Mutating a minibinder against a DUF4433 domain-containing protein

The starting design is an 89-residue minibinder that lays one strand alongside a strand of its target, a DUF4433 domain-containing protein from Bacillales. All structures and outcomes here are computed from predictions of the interface, not measured.

Target: MLYHFSEDPSITRFVPRLHPSHPDQPPMIWAVDADHSPLYFFPRDCPRIAFWPGDTTSDEDRARYRQETAARMVIAVESRWLERIQEARLYRYHFSAEPFHCFDQGAGYYTSYVTVTPLKVEPVDNLLQRLIDHQVELRVTPSLFPLRDSLLRSTLHFSMIRMRNAK

Starting binder: RAREIVERARRSGARNIYVLFDPGQERAAERLARALRREARRQGLPRLPVPVVDLDSDDAIGPGAIHSSRFPPGSILVVIRTPSPADRR

Here is the predicted structure of the unmutated complex.
Amino acid sequence: MLYHFSEDPSITRFVPRLHPSHPDQPPMIWAVDADHSPLYFFPRDCPRIAFWPGDTTSDEDRARYRQETAARMVIAVESRWLERIQEARLYRYHFSAEPFHCFDQGAGYYTSYVTVTPLKVEPVDNLLQRLIDHQVELRVTPSLFPLRDSLLRSTLHFSMIRMRNAK
Amino acid sequence: RAREIVERARRSGARNIYVLFDPGQERAAERLARALRREARRQGLPRLPVPVVDLDSDDAIGPGAIHSSRFPPGSILVVIRTPSPADRR
């Protein structure tokens, strides 16, 4: 089962789209696996950084991570977004994995080159509790940039989403 | 500074140096990348790739994100950040 999150409850079919910054890529539909789905428990435009130890993370960085947190994944957001996250309602679309191909296993990204009809859609609210239920630590910080710069110097795995909107 | 970064790459056996940039810093990033390529040739690493990457891309593959999987293990990452207003004083 693969997922797509949207603020729009009314999507009946997903049609592959071109991404202008990658003109050599064919039109595609994006989906995320269950383990990485917490990255999307946020309003679409909310900048966020997720990080966790992965198979290529050094012993030093793994030990530091475990000294600071027991969570399997940490997600950081900027303080100005907290109220919007608390008020947000999203819709989770469920896809059969059959038409999808693994695009980036480390990020949990899958792509389909054909139109996909979701198997179901369900509302997703109470996003903070959902993060807790997925063993995710939420950090609320005035700025994402110190964390970004630190992670870029580390061997931790990370995903940095909508950073254009970070201050 | 280019010298120090290339020395770090040589010592660690790094296969790439990525120069990452914030908004408004593309020219500074390209200047550093050119300096790194010249220094890499001087230090005997003439084929060391030095890609330049925009950290502000909203159209990255996937849902507008940059993932650690983009950077092979052992890559050196150098960030050219936008100075804060306080840093400009």
């Amino acid at each position: 089962m693969l997922y797509h999150f949207s603020e729009d409850p009314s999507i009946t079919r997903f049609v592959p789209r071109l991404h202008p910054s990658h003109p050599d890529q064919p039109p595609m539909i994006w989906a995320v696996d269950a383990d990485h789905s917490p990255l999307y428990f946020f309003p679409r435009d909310c900048p966020r950084i997720a990080f966790w130890p992965g198979d290529t993370t050094s012993d030093e960085d793994r030990a530091r991570y475990r000294q600071e947190t027991a969570a399997r994944m940490v997600i950081a957001v900027e303080s100005r977004w907290l109220e919007r996250i608390q008020e947000a309602r999203l819709y989770r679309y469920h896809f059969s994995a059959e038409p999808f191909h693994c695009f980036d296993q480390g990020a949990g990204y899958y792509t389909s080159y054909v139109t996909v009809t979701p198997l179901k859609v369900e509302p997703v609210d109470n996003l903070l509790q959902r993060l807790i239920d997925h063993q995710v630590e939420l950090r609320v910080t005035p700025s994402l940039f110190p964390l970004r710069d630190s992670l870029l110097r580390s061997t931790l795995h990370f995903s940095m989403i909508r950073m254009r909107n970070a201050k | 500074r280019a010298r120090e970064i290339v020395e770090r790459a040589r010592r660690s056996g790094a296969r790439n140096i990525y120069v990452l940039f914030d908004p408004g810093q593309e020219r500074a990033a390209e200047r550093l990348a050119r300096a790194l390529r010249r220094e890499a040739r001087r230090q005997g690493l003439p084929r060391l790739p030095v890609p330049v990457v925009d950290l502000d891309s909203d159209d990255a593959i996937g849902p507008g994100a940059i993932h650690s999987s983009r950077f092979p293990p052992g890559s050196i990452l150098v960030v050219i950040r936008t100075p804060s207003p306080a840093d400009r004083r």

Binder residues G64, I66 and S68 form backbone hydrogen bonds with target R162, M160 and F158. The preceding binder loop reaches target H22, F103 and Y109. Binder L20, L77 and V79 gather around target L152, on a helix whose R148 and D149 form salt bridges with binder D22 and R81. This design is the current lead until a variant surpasses it.

1. What does L20→F do at a strand position where leucine rests against target L152? Result: Predicted binding is reduced. The phenylalanine finds no stable target contact, and binder R81 ends up near the like-charged target R148. The rigid ring may fit this helix less well than leucine.

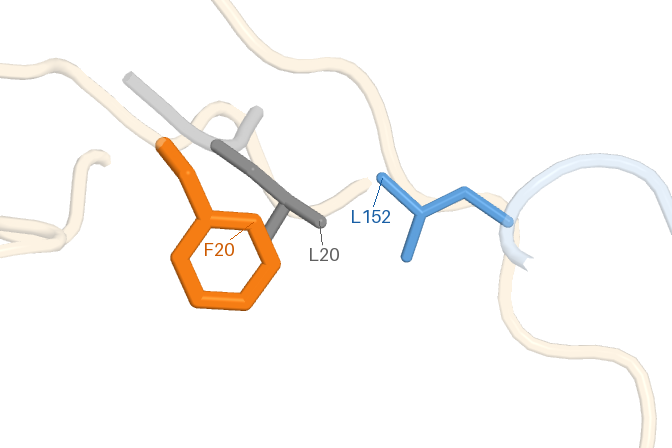
L20→F beside target L152, with the old side chain gray, the new one orange and the target blue. The close-ups each come from a single predicted structure, whose polar contacts are dashed; the description keeps to bonds found in a majority of the models.

2. Binder A65, in the pairing strand, touches target I161. How does A65→Y fare? Result: It is predicted to diminish binding. The binder cannot be placed reliably, so its new contacts are unknown. Tyrosine may be too large for a space that suits a methyl group.

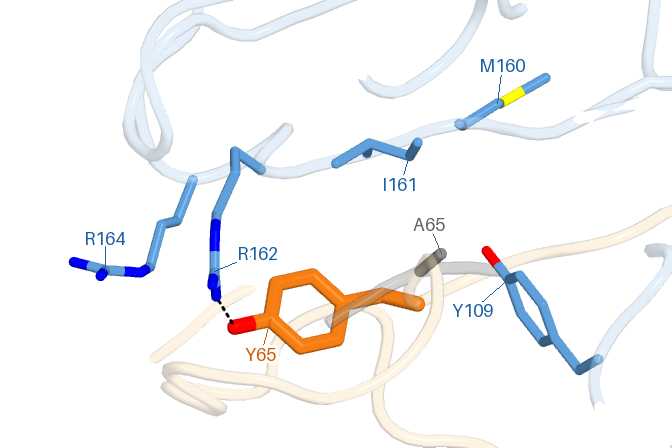
A65→Y with target Y109, M160, I161, R162 and R164.

3. What about G64→D + H67→Q? The glycine pairs with the backbone of target R162, while the strand histidine contacts target A107 and hydrogen-bonds to Y109 and S159. Result: Predicted affinity is lower. No dependable pose emerges. Losing either glycine's flexibility or histidine's ring could matter, but the effects cannot be separated.

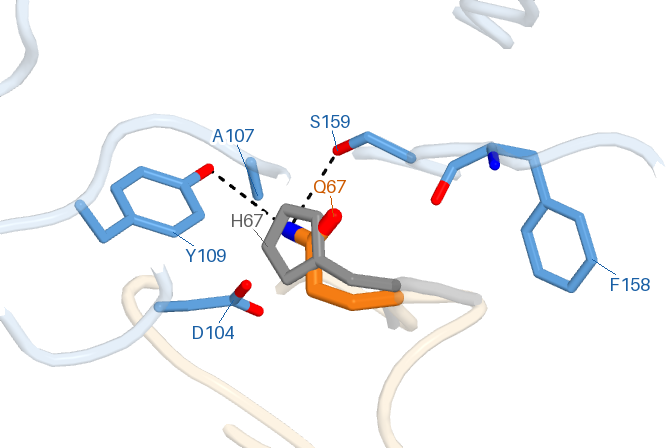
H67→Q with target D104, A107, Y109, F158 and S159.

4. In the binder loop, I61 lies against target H22, Q25 and F103. What follows when I61→V removes one carbon? Result: Predicted binding is essentially unchanged, and isoleucine stays. Valine grazes target W30 and Y109 instead, perhaps trading one modest set of contacts for another.

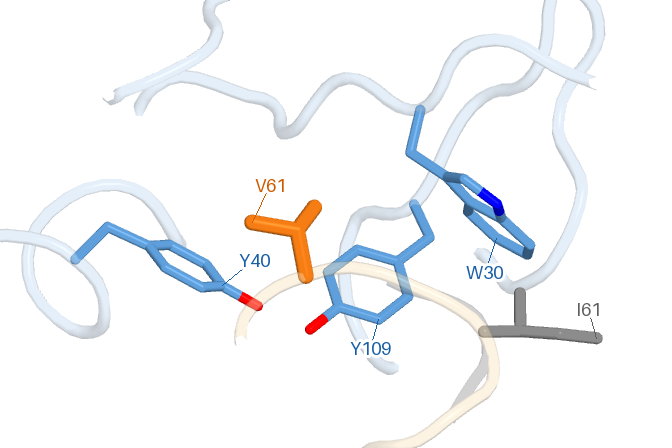
I61→V with target W30, Y40 and Y109, the old binder overlaid on the new pose.

5. And if I61→F replaces that isoleucine, beside target H22, Q25 and F103, with a ring? Result: Predicted binding is improved, and this variant becomes the current lead. F61 brushes target W30, F103, D104 and Y109. A ring may suit these largely aromatic surroundings, although such light contacts do not fully explain the gain.

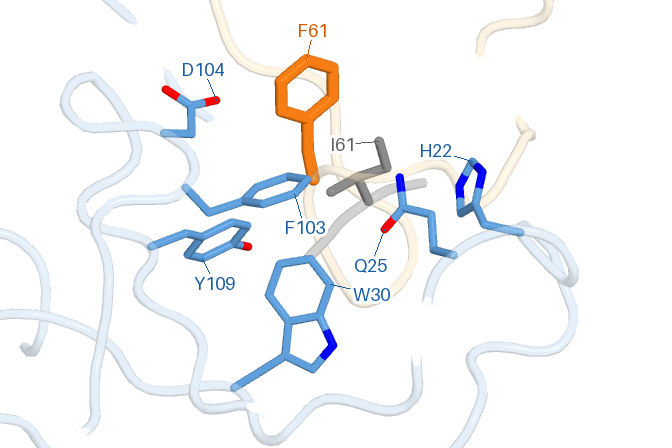
I61→F with target H22, Q25, W30, F103, D104 and Y109.

6. Just past the pairing strand, binder S68 touches target H157 and F158, bonding to the F158 backbone through both its backbone and its hydroxyl. What does S68→Q do? Result: Predicted affinity is much lower. The pose is uncertain, but glutamine is plausibly too long to reproduce serine's close hydrogen bond.

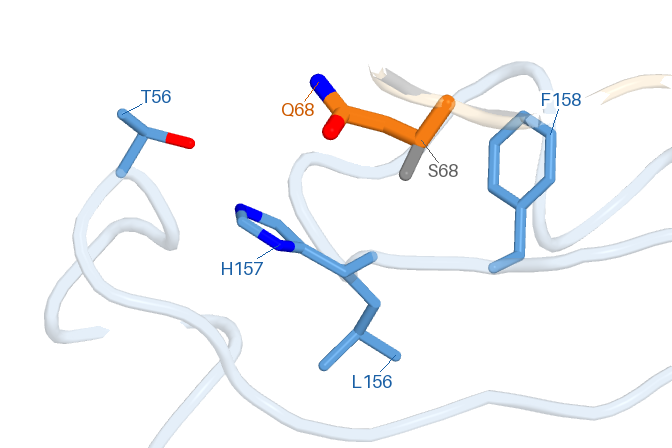
S68→Q with target T56, L156, H157 and F158.

7. Binder loop residue A60 hydrogen-bonds through its backbone to target H22. What comes of A60→L? Result: The mutation is predicted to be harmless but no real help, and is not kept. Leucine retains the bond and leans on target H22 and F103, while binder A65 loses target I161. These changes may cancel.

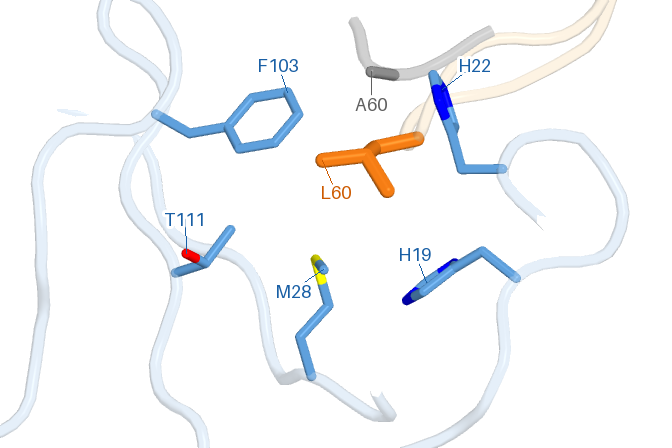
A60→L with target H19, H22, M28, F103 and T111, the old binder overlaid on the new pose.

8. How does the pairing strand take I66→M, where isoleucine shares a backbone hydrogen bond with target M160? Result: The variant is inferior by the score. Methionine keeps the bond and adds contact with M160, so the contacts do not explain the loss. Isoleucine's stronger preference for strands might.

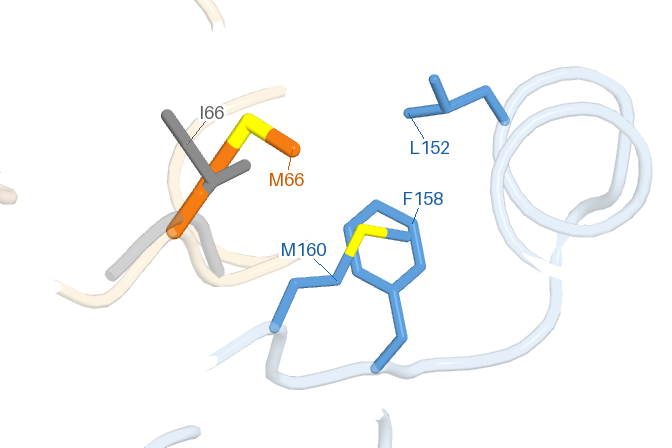
I66→M with target L152, F158 and M160.

9. In the current lead, loop residue P63 only skims target Y109, I161 and R162. What happens with P63→N? Result: It is predicted to boost binding greatly and joins F61 in the current lead. N63 rests on target W30 and hydrogen-bonds to Y109. Binder D58 and D59 gain hydrogen bonds to target H22 and Y109 respectively, and binder F61 reaches target M28. Exchanging a constrained proline for a polar amide probably lets the whole loop settle.

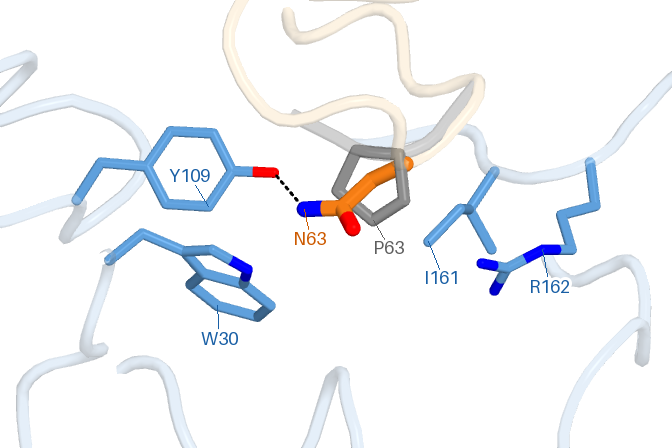
P63→N with target W30, Y109, I161 and R162.

10. What is the effect of D56→L + F61→V in this loop? The aspartate forms a salt bridge with target R164, and the phenylalanine now nestles among target M28, W30, F103, Y109 and T111. Result: Predicted affinity is higher, and both mutations enter the current lead. L56 lies against target M163 and R164, V61 contacts target W30 and Y109, and binder N63 gains a hydrogen bond to target Y40. Nonpolar packing may make up for the salt bridge, but neither mutation can be credited alone.

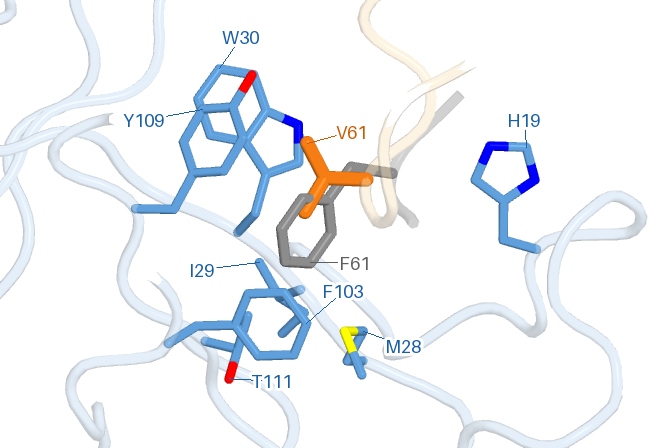
F61→V with target H19, M28, I29, W30, F103, Y109 and T111.

11. Binder L77 meets target L152 from a strand. How does the larger side chain of L77→W fare? Result: Predicted binding is sharply reduced. Tryptophan still touches L152, but binder V79 loses that contact and binder F71 leaves target F158. The bulky ring seems to displace its neighbours.

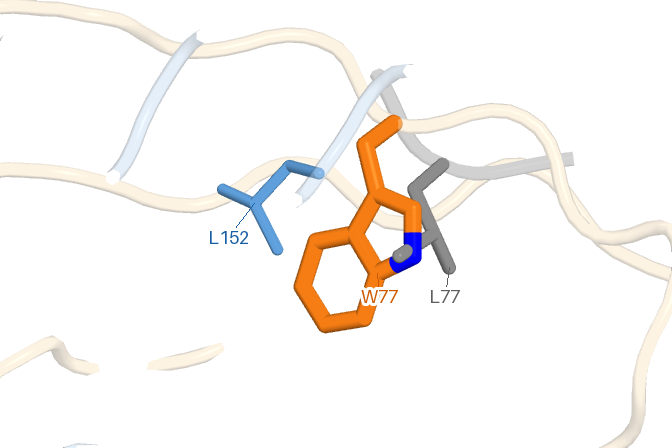
L77→W beside target L152.

12. What do the loop mutations D59→L + P73→V bring? The aspartate hydrogen-bonds to target Y109 and, through its backbone, H22, while the proline sits on target T56. Result: The pair is predicted to be very harmful. L59 has no lasting target contact, V73 only grazes T56, and binder H67 loses its hydrogen bond to target Y109. A disrupted polar network is a likely cause, though either mutation could contribute.

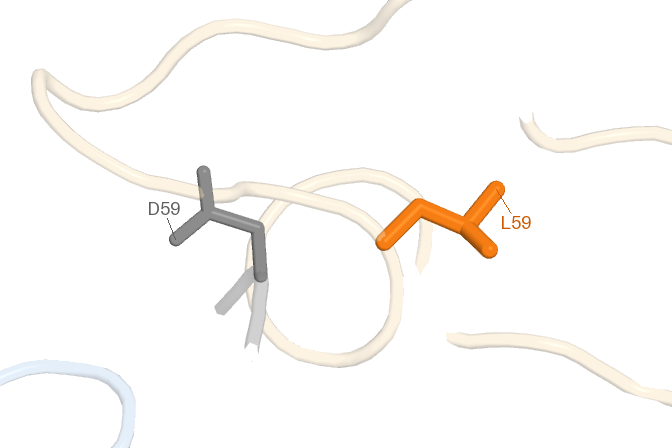
D59→L with the old binder overlaid on the new pose and no target residue near enough to draw.

13. Binder loop residue L55 makes only faint contact with target R148 and L152. What if L55→G removes its side chain? Result: Predicted affinity is lower. Glycine makes no stable contact, binder F71 loses target F158, and binder R81 approaches the positive target R148. Leucine may help hold the loop in position.

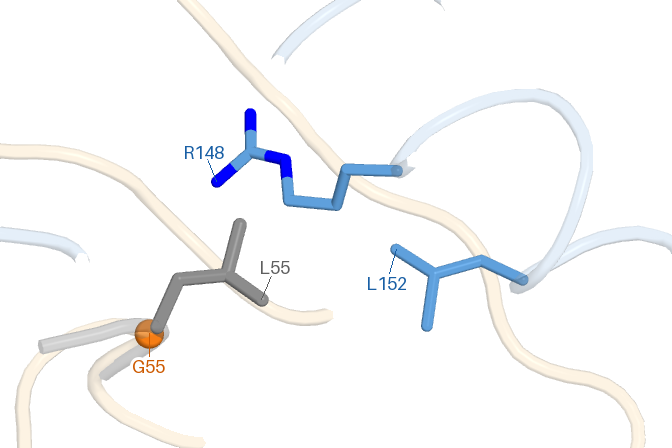
L55→G with target R148 and L152.

14. The backbone of binder G62 hydrogen-bonds to target R162. How does the loop respond to G62→W? Result: By the score, this variant is far inferior. Tryptophan spreads across target H19, H22, Q25, M28 and F103, but the R162 bond disappears and binder D59 loses target H22 and Y109. The added surface apparently comes at the expense of the loop's shape.

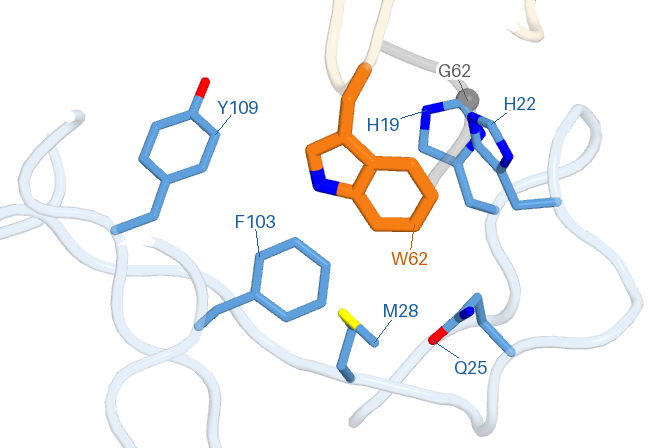
G62→W with target H19, H22, Q25, M28, F103 and Y109, the old binder overlaid on the new pose.

15. What follows from H67→R + A86→D? The strand histidine contacts target A107 and hydrogen-bonds to Y109 and S159, whereas the loop alanine has no regular target partner. Result: Together they are predicted to diminish binding. R67 forms a salt bridge with target D104 but lacks histidine's hydrogen bonds, and binder D59 loses target Y109. D86 stays unengaged. The lost bonds may outweigh the charge pair, although neither mutation is tested alone.

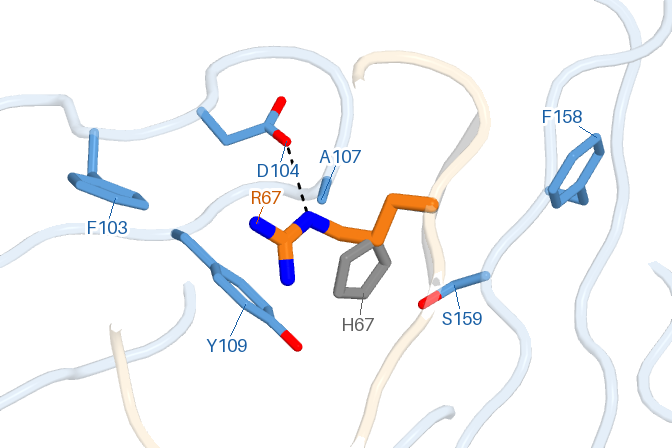
H67→R with target F103, D104, A107, Y109, F158 and S159.

16. What does L55→Y do where the loop leucine lightly brushes target R148 and L152? Result: Predicted binding is reduced. Tyrosine lies against R148 and hydrogen-bonds to it, and the loop gains other contacts, yet binder F71 loses target F158. Glycine here brings the same loss, suggesting that leucine's intermediate size helps seat the binder.

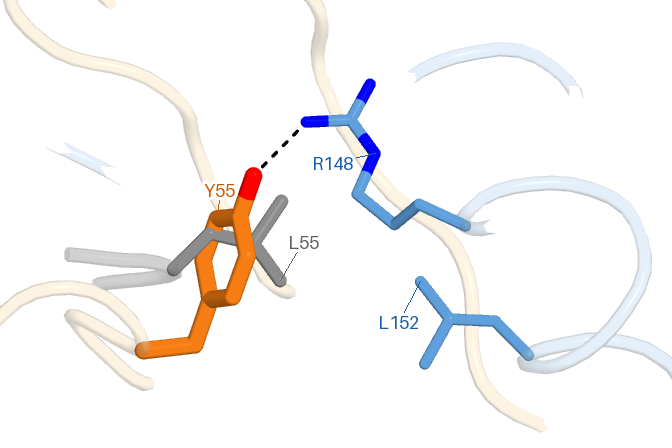
L55→Y with target R148 and L152.

The best design overall is variant 10, which carries D56→L + I61→V + P63→N relative to the start. Its predicted binding is greatly improved, and its interface is modelled with confidence.

Final binder: RAREIVERARRSGARNIYVLFDPGQERAAERLARALRREARRQGLPRLPVPVVDLLSDDAVGNGAIHSSRFPPGSILVVIRTPSPADRR

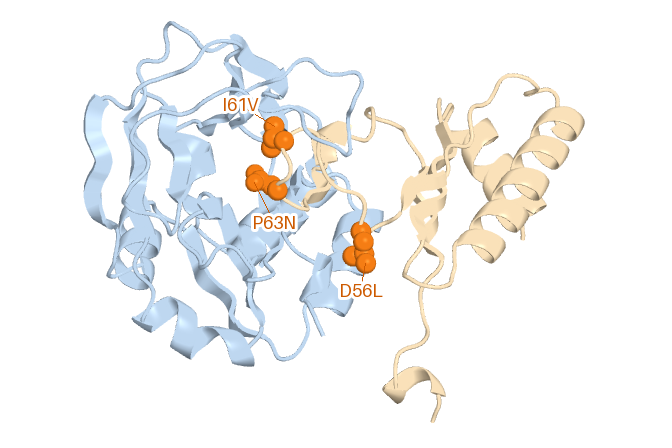
The final complex, with the target pale blue, the binder pale orange and the side chains that differ from the start as orange spheres.

Against this target, the predictions favor a binder whose residues 64 to 68 pair with the backbone of target F158 to R162. That stretch does best with glycine at 64, small alanine at 65, branched isoleucine at 66, and hydrogen-bonding histidine and serine at 67 and 68, though 64 and 67 are changed only in combinations. Near the target helix, the preferred binder side chains are aliphatic and moderate in size, as in L20, L55 and L77, alongside the salt bridges of binder D22 and R81.

In the binder loop, the clearest predicted gain comes from asparagine at 63, which sits on target W30 and bonds to Y40 and Y109. It is accompanied by polar D59, flexible G62 and nonpolar residues at 56 and 61, where the best size at 61 may depend on its neighbours. The predictions disfavor aromatic bulk at binder positions 20, 55, 62, 65 and 77, a long glutamine at 68, and new contacts that cost the hydrogen bonds around target Y109.